Engineer: The target is holo-[acyl-carrier-protein] synthase, from bacteria.
Target sequence: MIVGIGTDIVNIERIENLITKFGYKFLNRVFTHNEIIESQKFSSPKRSSYYLAKRFAAKEAYAKATGLGIRNKITFNQIEILNDSYGRPFIILHNNTKEQLTNAMPSNHVPRIHLSLSDEYPLAIAYVIIEAI
Starting nanobody sequence: QVQLQESGGGSVQPGGSLTLSCAASGYTSSIGVMGWFRQAPGKENEGVAAISTSSGATTYADSVKGRFTISRDNAKDTVYLRMNSLKPEDTAIYYCASGRYFSPESTEGVYWGQGTQVTVSS

Modelled complex:
Amino acid sequence: MIVGIGTDIVNIERIENLITKFGYKFLNRVFTHNEIIESQKFSSPKRSSYYLAKRFAAKEAYAKATGLGIRNKITFNQIEILNDSYGRPFIILHNNTKEQLTNAMPSNHVPRIHLSLSDEYPLAIAYVIIEAI
Amino acid sequence: QVQLQESGGGSVQPGGSLTLSCAASGYTSSIGVMGWFRQAPGKENEGVAAISTSSGATTYADSVKGRFTISRDNAKDTVYLRMNSLKPEDTAIYYCASGRYFSPESTEGVYWGQGTQVTVSS
């Protein structure tokens, strides 16, 4: 059964502005260590910003889909967006973030998270569906 | 893998102006942010200004807002710090800095220049 839906739209320039203002302080708060490393593999800083903006949108969309919000201690640097062998994005939850979602499921149900990402300058968009299965 | 060369330092009277420049060389395509830090005698290193190489977005320390302007030329490998209304408190060694993600608030992963002296005295 679907238990949550979330979407978020991020202006990529906002991510660039946060990086210019806060640098690694912003990045370390919002992204996993692996996401920061992967973002640096692009040949240009602009492509790094697109990569990071999509992941920021994904984490916001996830938070909205849970109904828990940021005020319930969803720690964005414990949410990781990876790509599978076909290039499809998916969400991995680390540490307490995984437990938060599991505890929010109906009895005898486990969560399944679906993620879709897109961008068209200057916007990145994410769409998250949470199933209880 | 990035080298930075500052120039334009010197001595001026209070209320005067200077423009610092910083030329980057080496693996410059990886640079996402360029900026300036300063260290006054007996004081901690202070972030002054930064500019994004992709968007042109700027940020400034509160102590220099309205007086200093950071800019980048169209060639993308040189940044300038135009310093107006200089005060004795602006006396410091000014360091050019560059990196993928640095800011005045965070110096992780930064390449540094050798510094240029700015002296403001009557």
């Amino acid at each position: 059964m679907i238990v949550g839906i979330g979407t978020d739209i991020v202006n990529i320039e906002r991510i660039e502005n946060l990086i210019t203002k806060f640098g690694y302080k912003f990045l370390n708060r919002v992204f996993t260590h692996n996401e920061i490393i992967e973002s640096q593999k692009f040949s240009s800083p602009k492509r790094s910003s697109y990569y990071l903006a999509k992941r920021f949108a994904a984490k916001e969309a996830y938070a909205k889909a849970t109904g828990l919000g940021i005020r319930n201690k969803i720690t964005f640097n414990q949410i990781e967006i990876l790509n599978d062998s076909y290039g499809r994005p998916f969400i991995i939850l680390h540490n307490n973030t995984k437990e938060q979602l599991t505890n929010a499921m109906p009895s005898n149900h486990v969560p399944r998270i679906h993620l879709s990402l897109s961008d068209e300058y200057p916007l990145a968009i994410a769409y998250v569906i949470i199933e209880a299965i | 893998q990035v080298q930075l060369q500052e120039s334009g330092g010197g001595s001026v009277q209070p209320g005067g102006s200077l423009t610092l420049s910083c030329a980057a060389s080496g693996y410059t395509s990886s640079i996402g942010v360029m900026g300036w830090f300063r260290q006054a005698p007996g004081k901690e290193n202070e972030g002054v200004a930064a500019i994004s190489t992709s968007s042109g977005a700027t940020t400034y320390a509160d102590s220099v807002k309205g007086r200093f302007t950071i800019s980048r030329d169209n060639a993308k490998d040189t940044v300038y710090l135009r310093m107006n209304s200089l005060k004795p408190e602006d006396t410091a060694i000014y360091y050019c800095a560059s990196g993928r993600y640095f800011s005045p608030e965070s110096t992780e992963g930064v390449y540094w220049g050798q510094g240029t002296q700015v002296t403001v005295s009557s």
Every structure discussed here is predicted, and each verdict on binding is a computational model's judgement of the predicted interface, not a measurement.
Counting residues straight along each chain, the first mutant carries two CDR2 swaps, S55G and A57F. What happens?

Analyst: Predicted affinity is essentially unchanged, so the starting design remains the parent. Ser55 of the binder rests against the target's Glu16, and Gly55 has no steady contact. Ala57 only grazes Asn17 and Thr20, whereas Phe57 lies firmly against both. Nearby, binder Thr59 lets go of Thr20 and Lys21, and Ser103 loses a hydrogen bond to the backbone of Phe22. The new aromatic surface probably just offsets those losses.

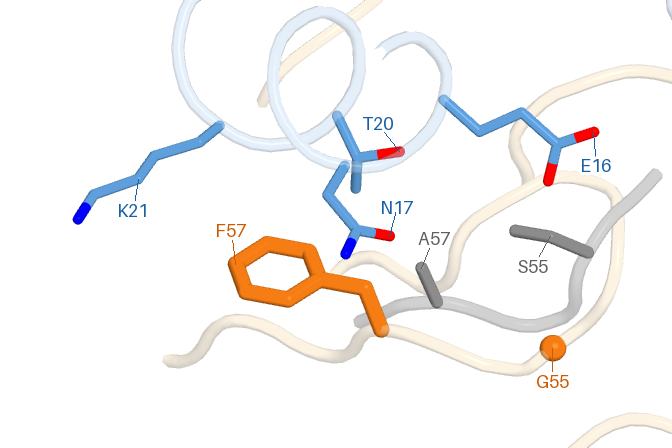
S55G and A57F near target residues Glu16, Asn17, Thr20 and Lys21, with the old side chains gray, the new ones orange and the target blue. Only one of the repeated predictions is pictured each time, with dashes for its possible hydrogen bonds; a bond that most other predictions lack is treated as absent in the text.

Engineer: Next, S54F in CDR2 together with Y101W in CDR3. Does the parent gain from them?

Analyst: No, this mutant is less likely to bind, by the model, and the parent stays. In the parent, Ser54 hydrogen-bonds to Glu16. Tyr101 nestles among Ile19, Tyr24, Leu27, Gln40, Ser48 and Leu52 and hydrogen-bonds to Ser39. The mutant has no reliably predicted bound arrangement, so its own contacts can't be read. A likely factor is that both swaps remove a hydroxyl from a residue that was hydrogen-bonding, though the pair can't be separated.

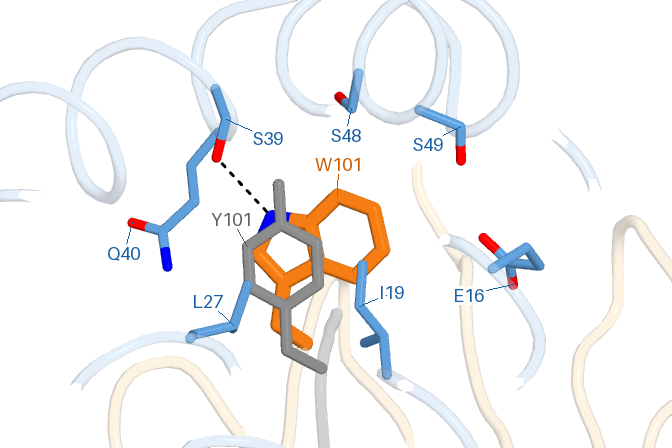
Y101W near target residues Ile19, Leu27, Ser39, Gln40 and Ser48.

Engineer: Position 54 again, this time S54T, paired with P104I in CDR3. How does that mutant fare?

Analyst: The modelled interaction gets much stronger, and this mutant becomes the parent. Thr54 keeps the hydrogen bond to Glu16 and also settles against Pro45 and Lys46, probably helped by threonine's extra methyl group. Position 104 is harder to read: Pro104 merely brushes Thr20, and Ile104 shows no steady contact. Ser103 loses its hydrogen bond to the Phe22 backbone and Glu105 its packing on Lys25, so the contacts don't account for the whole gain, or divide it between the swaps.

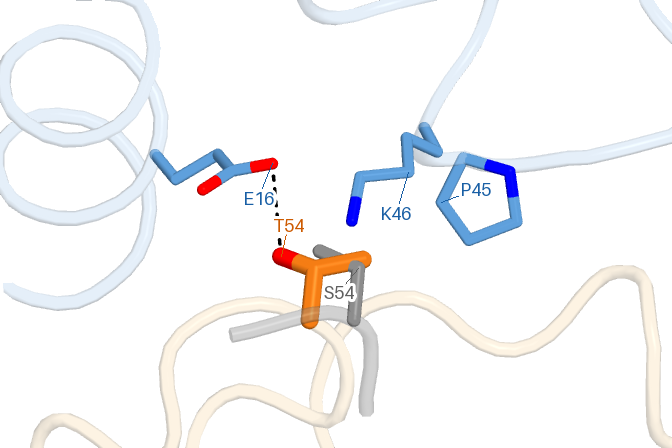
S54T near target residues Glu16, Pro45 and Lys46.

Engineer: On this new parent, take S55G and A57F once more. Is the result any different?

Analyst: Yes, predicted affinity falls this time, so the parent is kept. Ser55 now hydrogen-bonds to Asn17, and glycine, with no side chain, can't replace that. Phe57 does press against Asn17, Thr20 and Lys21, where Ala57 only skimmed the first two, but Thr54 loses its contact with Pro45. The added aromatic surface seems not to repay the lost polar contact.

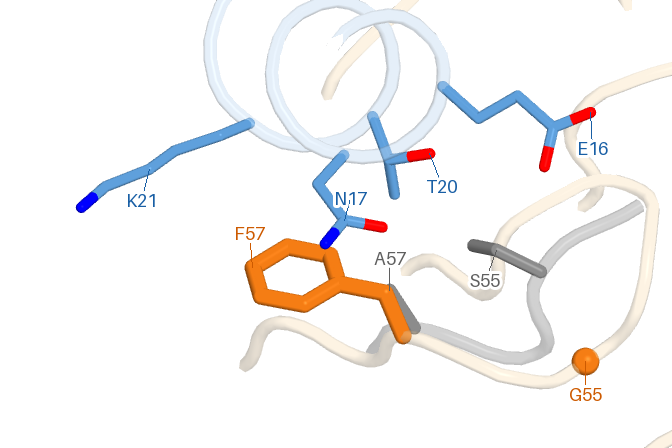
S55G and A57F on the newer parent, near target residues Glu16, Asn17, Thr20 and Lys21.

Engineer: What about Y27K in CDR1 with F102W in CDR3?

Analyst: The mutant is less likely to bind, by the model, and the parent carries on. The contacts offer little explanation. Tyr27 lies at the rim, just touching Ser43, and Lys27 has no steady contact. Phe102 and Trp102 both have only light contact with Ile19, Thr20 and Gly23. A larger aromatic ring at 102 therefore brings no visible new contact, and the cause of the drop stays open.

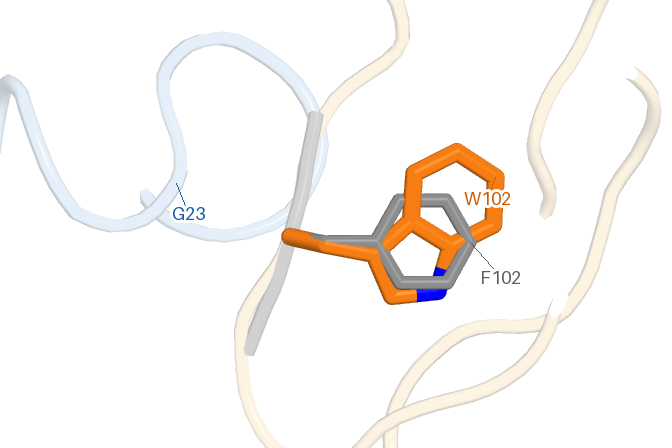
F102W near target residue Gly23.

Engineer: Now S30L in CDR1 and R100S in CDR3. What do these swaps do?

Analyst: They bring a large drop in predicted affinity, and the parent is unchanged. Ser30 is a minor contact near Ser43 and Pro45. Arg100 does much more: its side chain hydrogen-bonds to the backbone of Phe42 and to Ser48, and it lies along Pro45. No dependable pose is predicted for the mutant. Serine is probably too short to cover what arginine covers, although S30L may contribute.

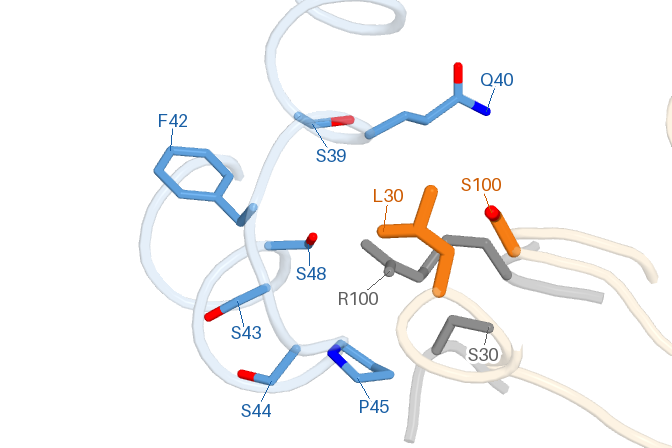
S30L and R100S near target residues Phe42, Ser43, Pro45 and Ser48.

Engineer: Then S29I in CDR1 with Y101D in CDR3?

Analyst: The modelled interaction gets far weaker, so the parent holds its place. Ser29 sits at the edge, lightly touching Ser43, Ser44 and Pro45. Tyr101 is buried against Ile19, Tyr24, Leu27, Gln40 and Leu52, with a hydrogen bond to Ser39. The mutant's pose is too uncertain to compare. Aspartate would put a negative charge in a largely hydrophobic spot, which probably weighs heavily here.

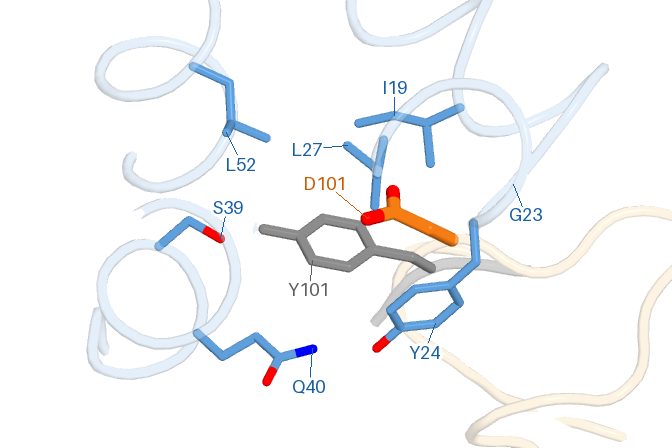
Y101D, laid onto the earlier design's pose, near target residues Ile19, Tyr24, Leu27, Ser39 and Leu52.

Engineer: Two neighbours in CDR3 come next, F102M and S103G. What does the model say?

Analyst: It makes this mutant much more likely to bind, and the pair joins the parent. Met102 touches Ile19, Thr20 and Gly23 as lightly as Phe102 did. Ser103 was resting on Phe22; Gly103 lies close to Ile19, Thr20, Lys21, Phe22 and Gly23 without firm packing. Around it, Val33 now packs on Thr20, Thr59 hydrogen-bonds to Thr20, and Ile104 forms a backbone-to-backbone hydrogen bond with Thr20. Ser55 loses its bond to Asn17. Perhaps the missing side chain at 103 lets the loop settle closer, but the two swaps came together.

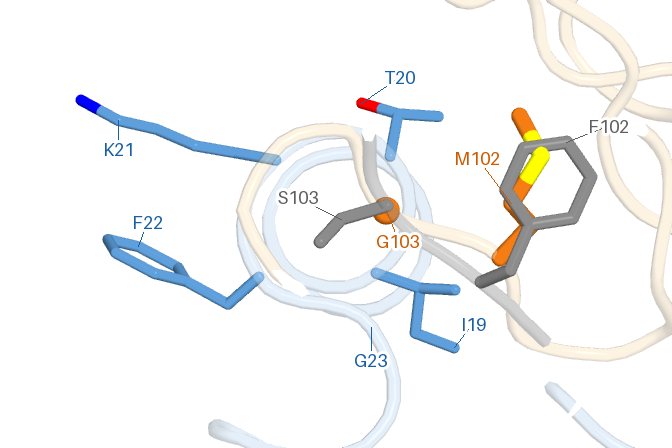
F102M and S103G near target residues Ile19, Thr20, Lys21, Phe22 and Gly23.

Engineer: With that parent, how does Y101L plus G109M, both in CDR3, turn out?

Analyst: Predicted affinity falls sharply, and neither swap is kept. Tyr101 still fills the pocket formed by Ile19, Tyr24, Leu27, Gln40, Ser48 and Leu52 and holds Ser39 by a hydrogen bond. Gly109 just grazes Tyr24. The model finds no trustworthy pose for the mutant. Leucine suits the greasy surroundings but has neither a ring nor a hydroxyl, a probable part of the loss; G109M could also matter.

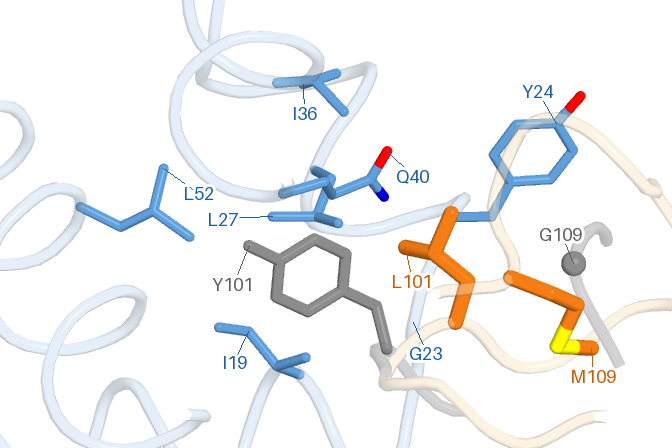
Y101L and G109M near target residues Ile19, Tyr24, Leu27, Gln40 and Leu52.

Engineer: And G103F with E108Q, also in CDR3?

Analyst: This mutant is far less likely to bind, by the model; the parent remains. Gly103 lies close to the stretch from Ile19 to Gly23, while Glu108 rests on Tyr24 and hydrogen-bonds to Asn28. Once more the bound pose is unreliable, so the fate of these contacts is unknown. A bulky phenylalanine probably has little room where glycine sits so near the target, but E108Q is not tested apart from it.

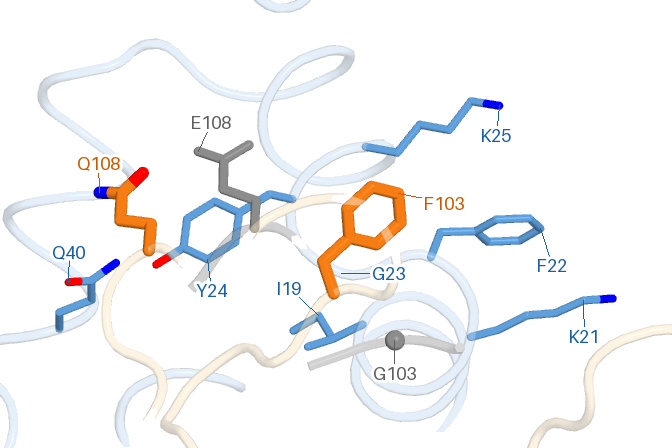
G103F and E108Q near target residues Ile19, Lys21, Phe22, Gly23 and Tyr24.

Engineer: Consider S52T in CDR2 and R100L in CDR3. Where does that pair land?

Analyst: About level with the parent in predicted affinity, so the parent isn't replaced. Thr52 rests against Glu16, where Ser52 only brushed Thr20. Leu100 gives up arginine's hydrogen bonds to the Phe42 backbone and Ser48, but keeps the packing on Pro45 and adds Gln40. Ser106 gains Lys25, while Val33 loses Thr20 and Tyr101 loses Gln40. The hydrophobic contact of leucine, possibly with help from Thr52, may make up for the lost polar bonds.

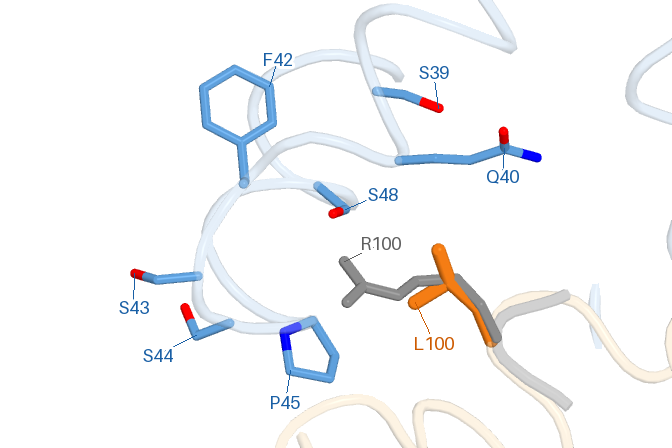
R100L near target residues Gln40, Phe42, Pro45 and Ser48.

Engineer: Y101D returns here, now beside I31L in CDR1. What is the outcome?

Analyst: The modelled interaction again becomes much weaker, and the parent stands. Ile31 has only a light touch on Pro45, so its change to leucine looks minor on the contacts. Tyr101 is the substantial one, with its hydrophobic surroundings and its hydrogen bond to Ser39. No firm pose emerges for the mutant. Aspartate's charge fits poorly among Ile19, Leu27 and Leu52, the same inference as with the earlier Y101D pair.

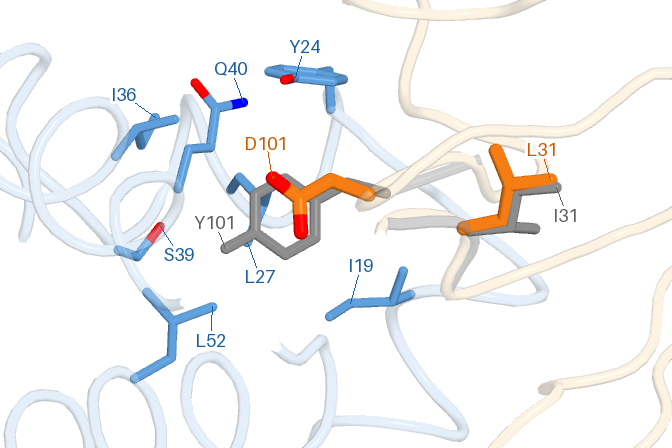
I31L and Y101D, laid onto the earlier design's pose, near target residues Ile19, Tyr24, Leu27, Ser39 and Leu52.

Engineer: What follows from G103T and I104V, side by side in CDR3?

Analyst: A steep fall in predicted affinity, so the parent is retained. Thr103 packs on Phe22, which Gly103 only skirted. Ile104, however, holds Thr20 and Lys21 through backbone-to-backbone hydrogen bonds, and Val104 has no steady contact. Val33 also leaves Thr20, and Thr54 loses both its hydrogen bond to Glu16 and its packing on Lys46. A side chain at 103 may push the loop out of place, though I104V could share the blame.

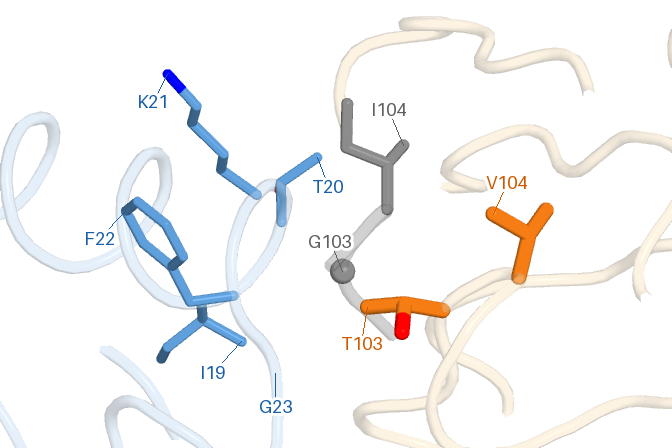
G103T and I104V near target residues Ile19, Thr20, Lys21, Phe22 and Gly23.

Engineer: Back to CDR2 with S52W and A57V. Does the model favor them?

Analyst: It does: predicted affinity rises, and this mutant is the new parent. Ser52 barely met Thr20, but Trp52 spreads over Glu16, Ile19, Thr20, Pro45 and Ser49 and hydrogen-bonds to Glu16. Val57 packs on Glu13, Glu16 and Asn17, where Ala57 only skimmed Asn17 and Thr20. Gly103 gains a backbone-to-backbone hydrogen bond with Ile19, and Ser106 reaches Lys25. Thr54 loses its bond to Glu16, and Glu108 its bond to Asn28. The larger nonpolar surface at both positions is the likely source of the gain.

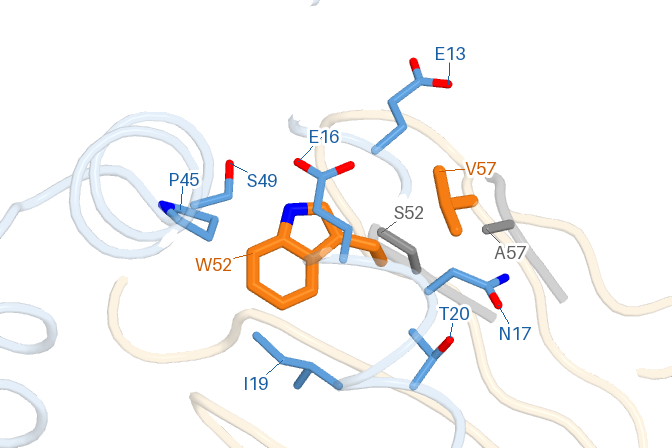
S52W and A57V near target residues Glu13, Glu16, Ile19, Thr20 and Pro45.

Engineer: On that parent, T54R in CDR2 and I104N in CDR3?

Analyst: The mutant is much less likely to bind, by the model, and is dropped. Thr54 packs on Pro45 and Lys46. Ile104 packs on Lys21 and bonds, backbone to backbone, with Thr20 and Lys21. The mutant's pose can't be trusted, so what replaces these contacts is unclear. Arginine would bring a positive charge close to Lys46, a plausible penalty, but I104N may be just as important.

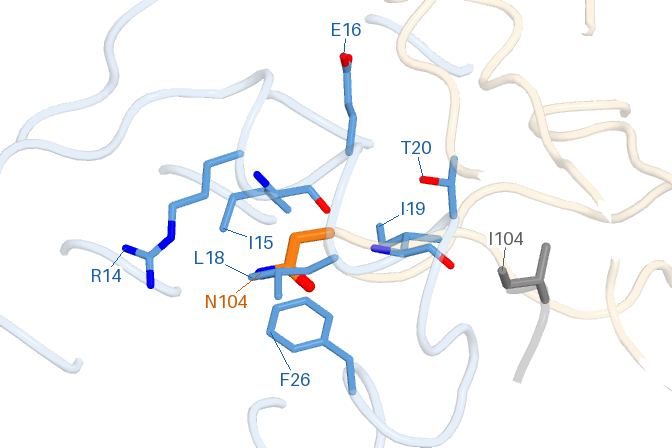
I104N, laid onto the earlier design's pose, near target residues Ile15, Glu16, Ile19 and Thr20.

Engineer: Y101K with M102I, both in CDR3: what changes?

Analyst: Predicted affinity drops heavily, leaving the parent in place. Here the contacts can be compared. Lys101 still lies against Tyr24 and Leu27, but Ile19, Gln40, Ser48, Leu52 and the hydrogen bond to Ser39 are all lost. Ile102 touches the same residues as lightly as Met102. Trp52 loses Thr20, Arg100 its bond to Ser48, and Gly103 its bond to Ile19. A charged, flexible lysine is probably a poor substitute for an aromatic ring in this pocket.

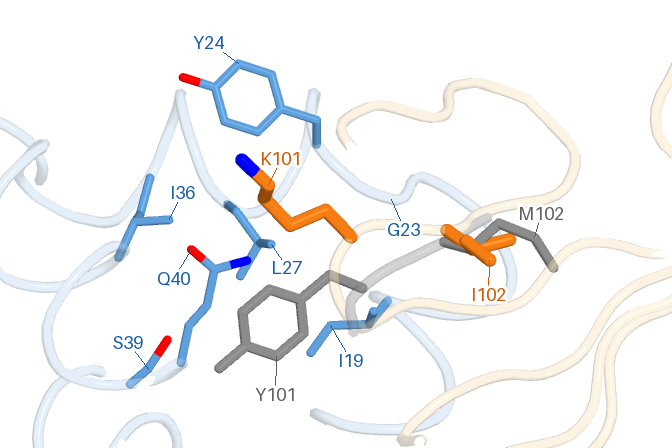
Y101K and M102I near target residues Ile19, Tyr24, Leu27, Ser39 and Gln40.

Engineer: How about W52S in CDR2 combined with G103S in CDR3?

Analyst: The modelled interaction weakens greatly, and the parent is kept. Ser52 retains only Thr20 from tryptophan's broad contact. Ser103 packs on Lys21 and Phe22 but loses glycine's backbone bond with Ile19. Thr54 regains Glu16 and Ser55 bonds to Asn17 instead of Glu16, while Val57 loses Glu13 and Glu16. Those new polar contacts seem not to replace the lost tryptophan surface, though G103S may add to the damage.

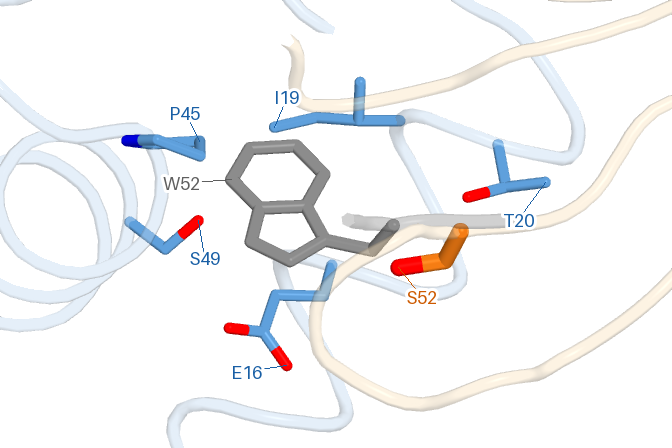
W52S near target residues Glu16, Ile19, Thr20, Pro45 and Ser49.

Engineer: And A50Q with T53V, both in CDR2?

Analyst: Predicted affinity falls, so the parent is unchanged. Gln50 packs on Thr20, which Ala50 only grazed, and Val53 touches Pro45 as faintly as Thr53. Meanwhile Trp52 loses Thr20, Gly103 its bond with Ile19, and Glu105 its packing on Lys21. Perhaps the larger glutamine crowds tryptophan away from Thr20.

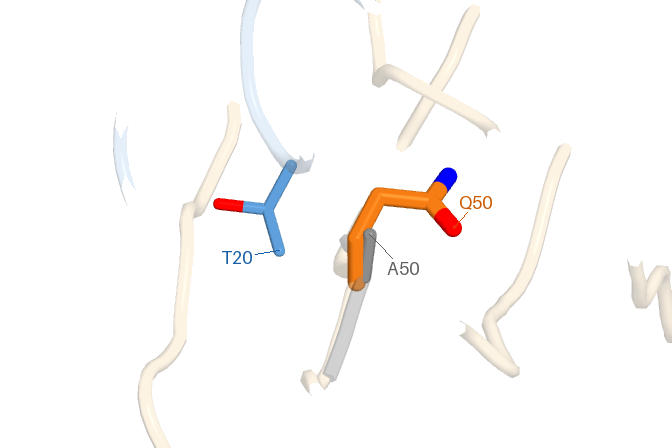
A50Q near target residue Thr20.

Engineer: Which design finishes as the overall best, and what does this target want from a binder?

Analyst: The best is the parent with S54T, P104I, F102M, S103G, S52W and A57V, and its predicted affinity is far above that of the starting design.
Final sequence: QVQLQESGGGSVQPGGSLTLSCAASGYTSSIGVMGWFRQAPGKENEGVAAIWTTSGVTTYADSVKGRFTISRDNAKDTVYLRMNSLKPEDTAIYYCASGRYMGIESTEGVYWGQGTQVTVSS

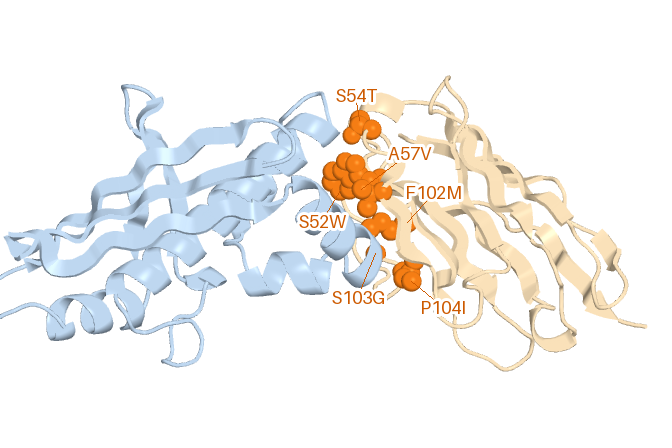
The whole final complex, with the target pale blue, the binder pale orange and the side chains that differ from the start as orange spheres.

Analyst: The predictions favor tyrosine at 101, set among Ile19, Tyr24, Leu27 and Leu52 and bonded to Ser39. Tryptophan, leucine, lysine and aspartate all fare worse there, each alongside another swap. At 100, they favor a side chain long enough to cover Pro45: arginine and leucine come out level, while serine does poorly in its pair.

In CDR2, they favor broad nonpolar surface at 52, where tryptophan covers Glu16, Ile19, Thr20 and Pro45, and a compact valine at 57. Threonine suits 54, beside Pro45 and Lys46; phenylalanine and arginine appear only in losing pairs. Serine at 55 is worth keeping for its polar contact, though glycine was tried only with A57F.

Glycine looks best at 103, since phenylalanine, threonine and serine all accompany large predicted losses. Isoleucine at 104 goes with backbone bonds to Thr20 and Lys21, and valine and asparagine come with losses. These lessons keep their doubt, because every swap was made in a pair. What to avoid, on these predictions, is charge in the Tyr101 pocket, bulk at 103, and trading Trp52 for something small.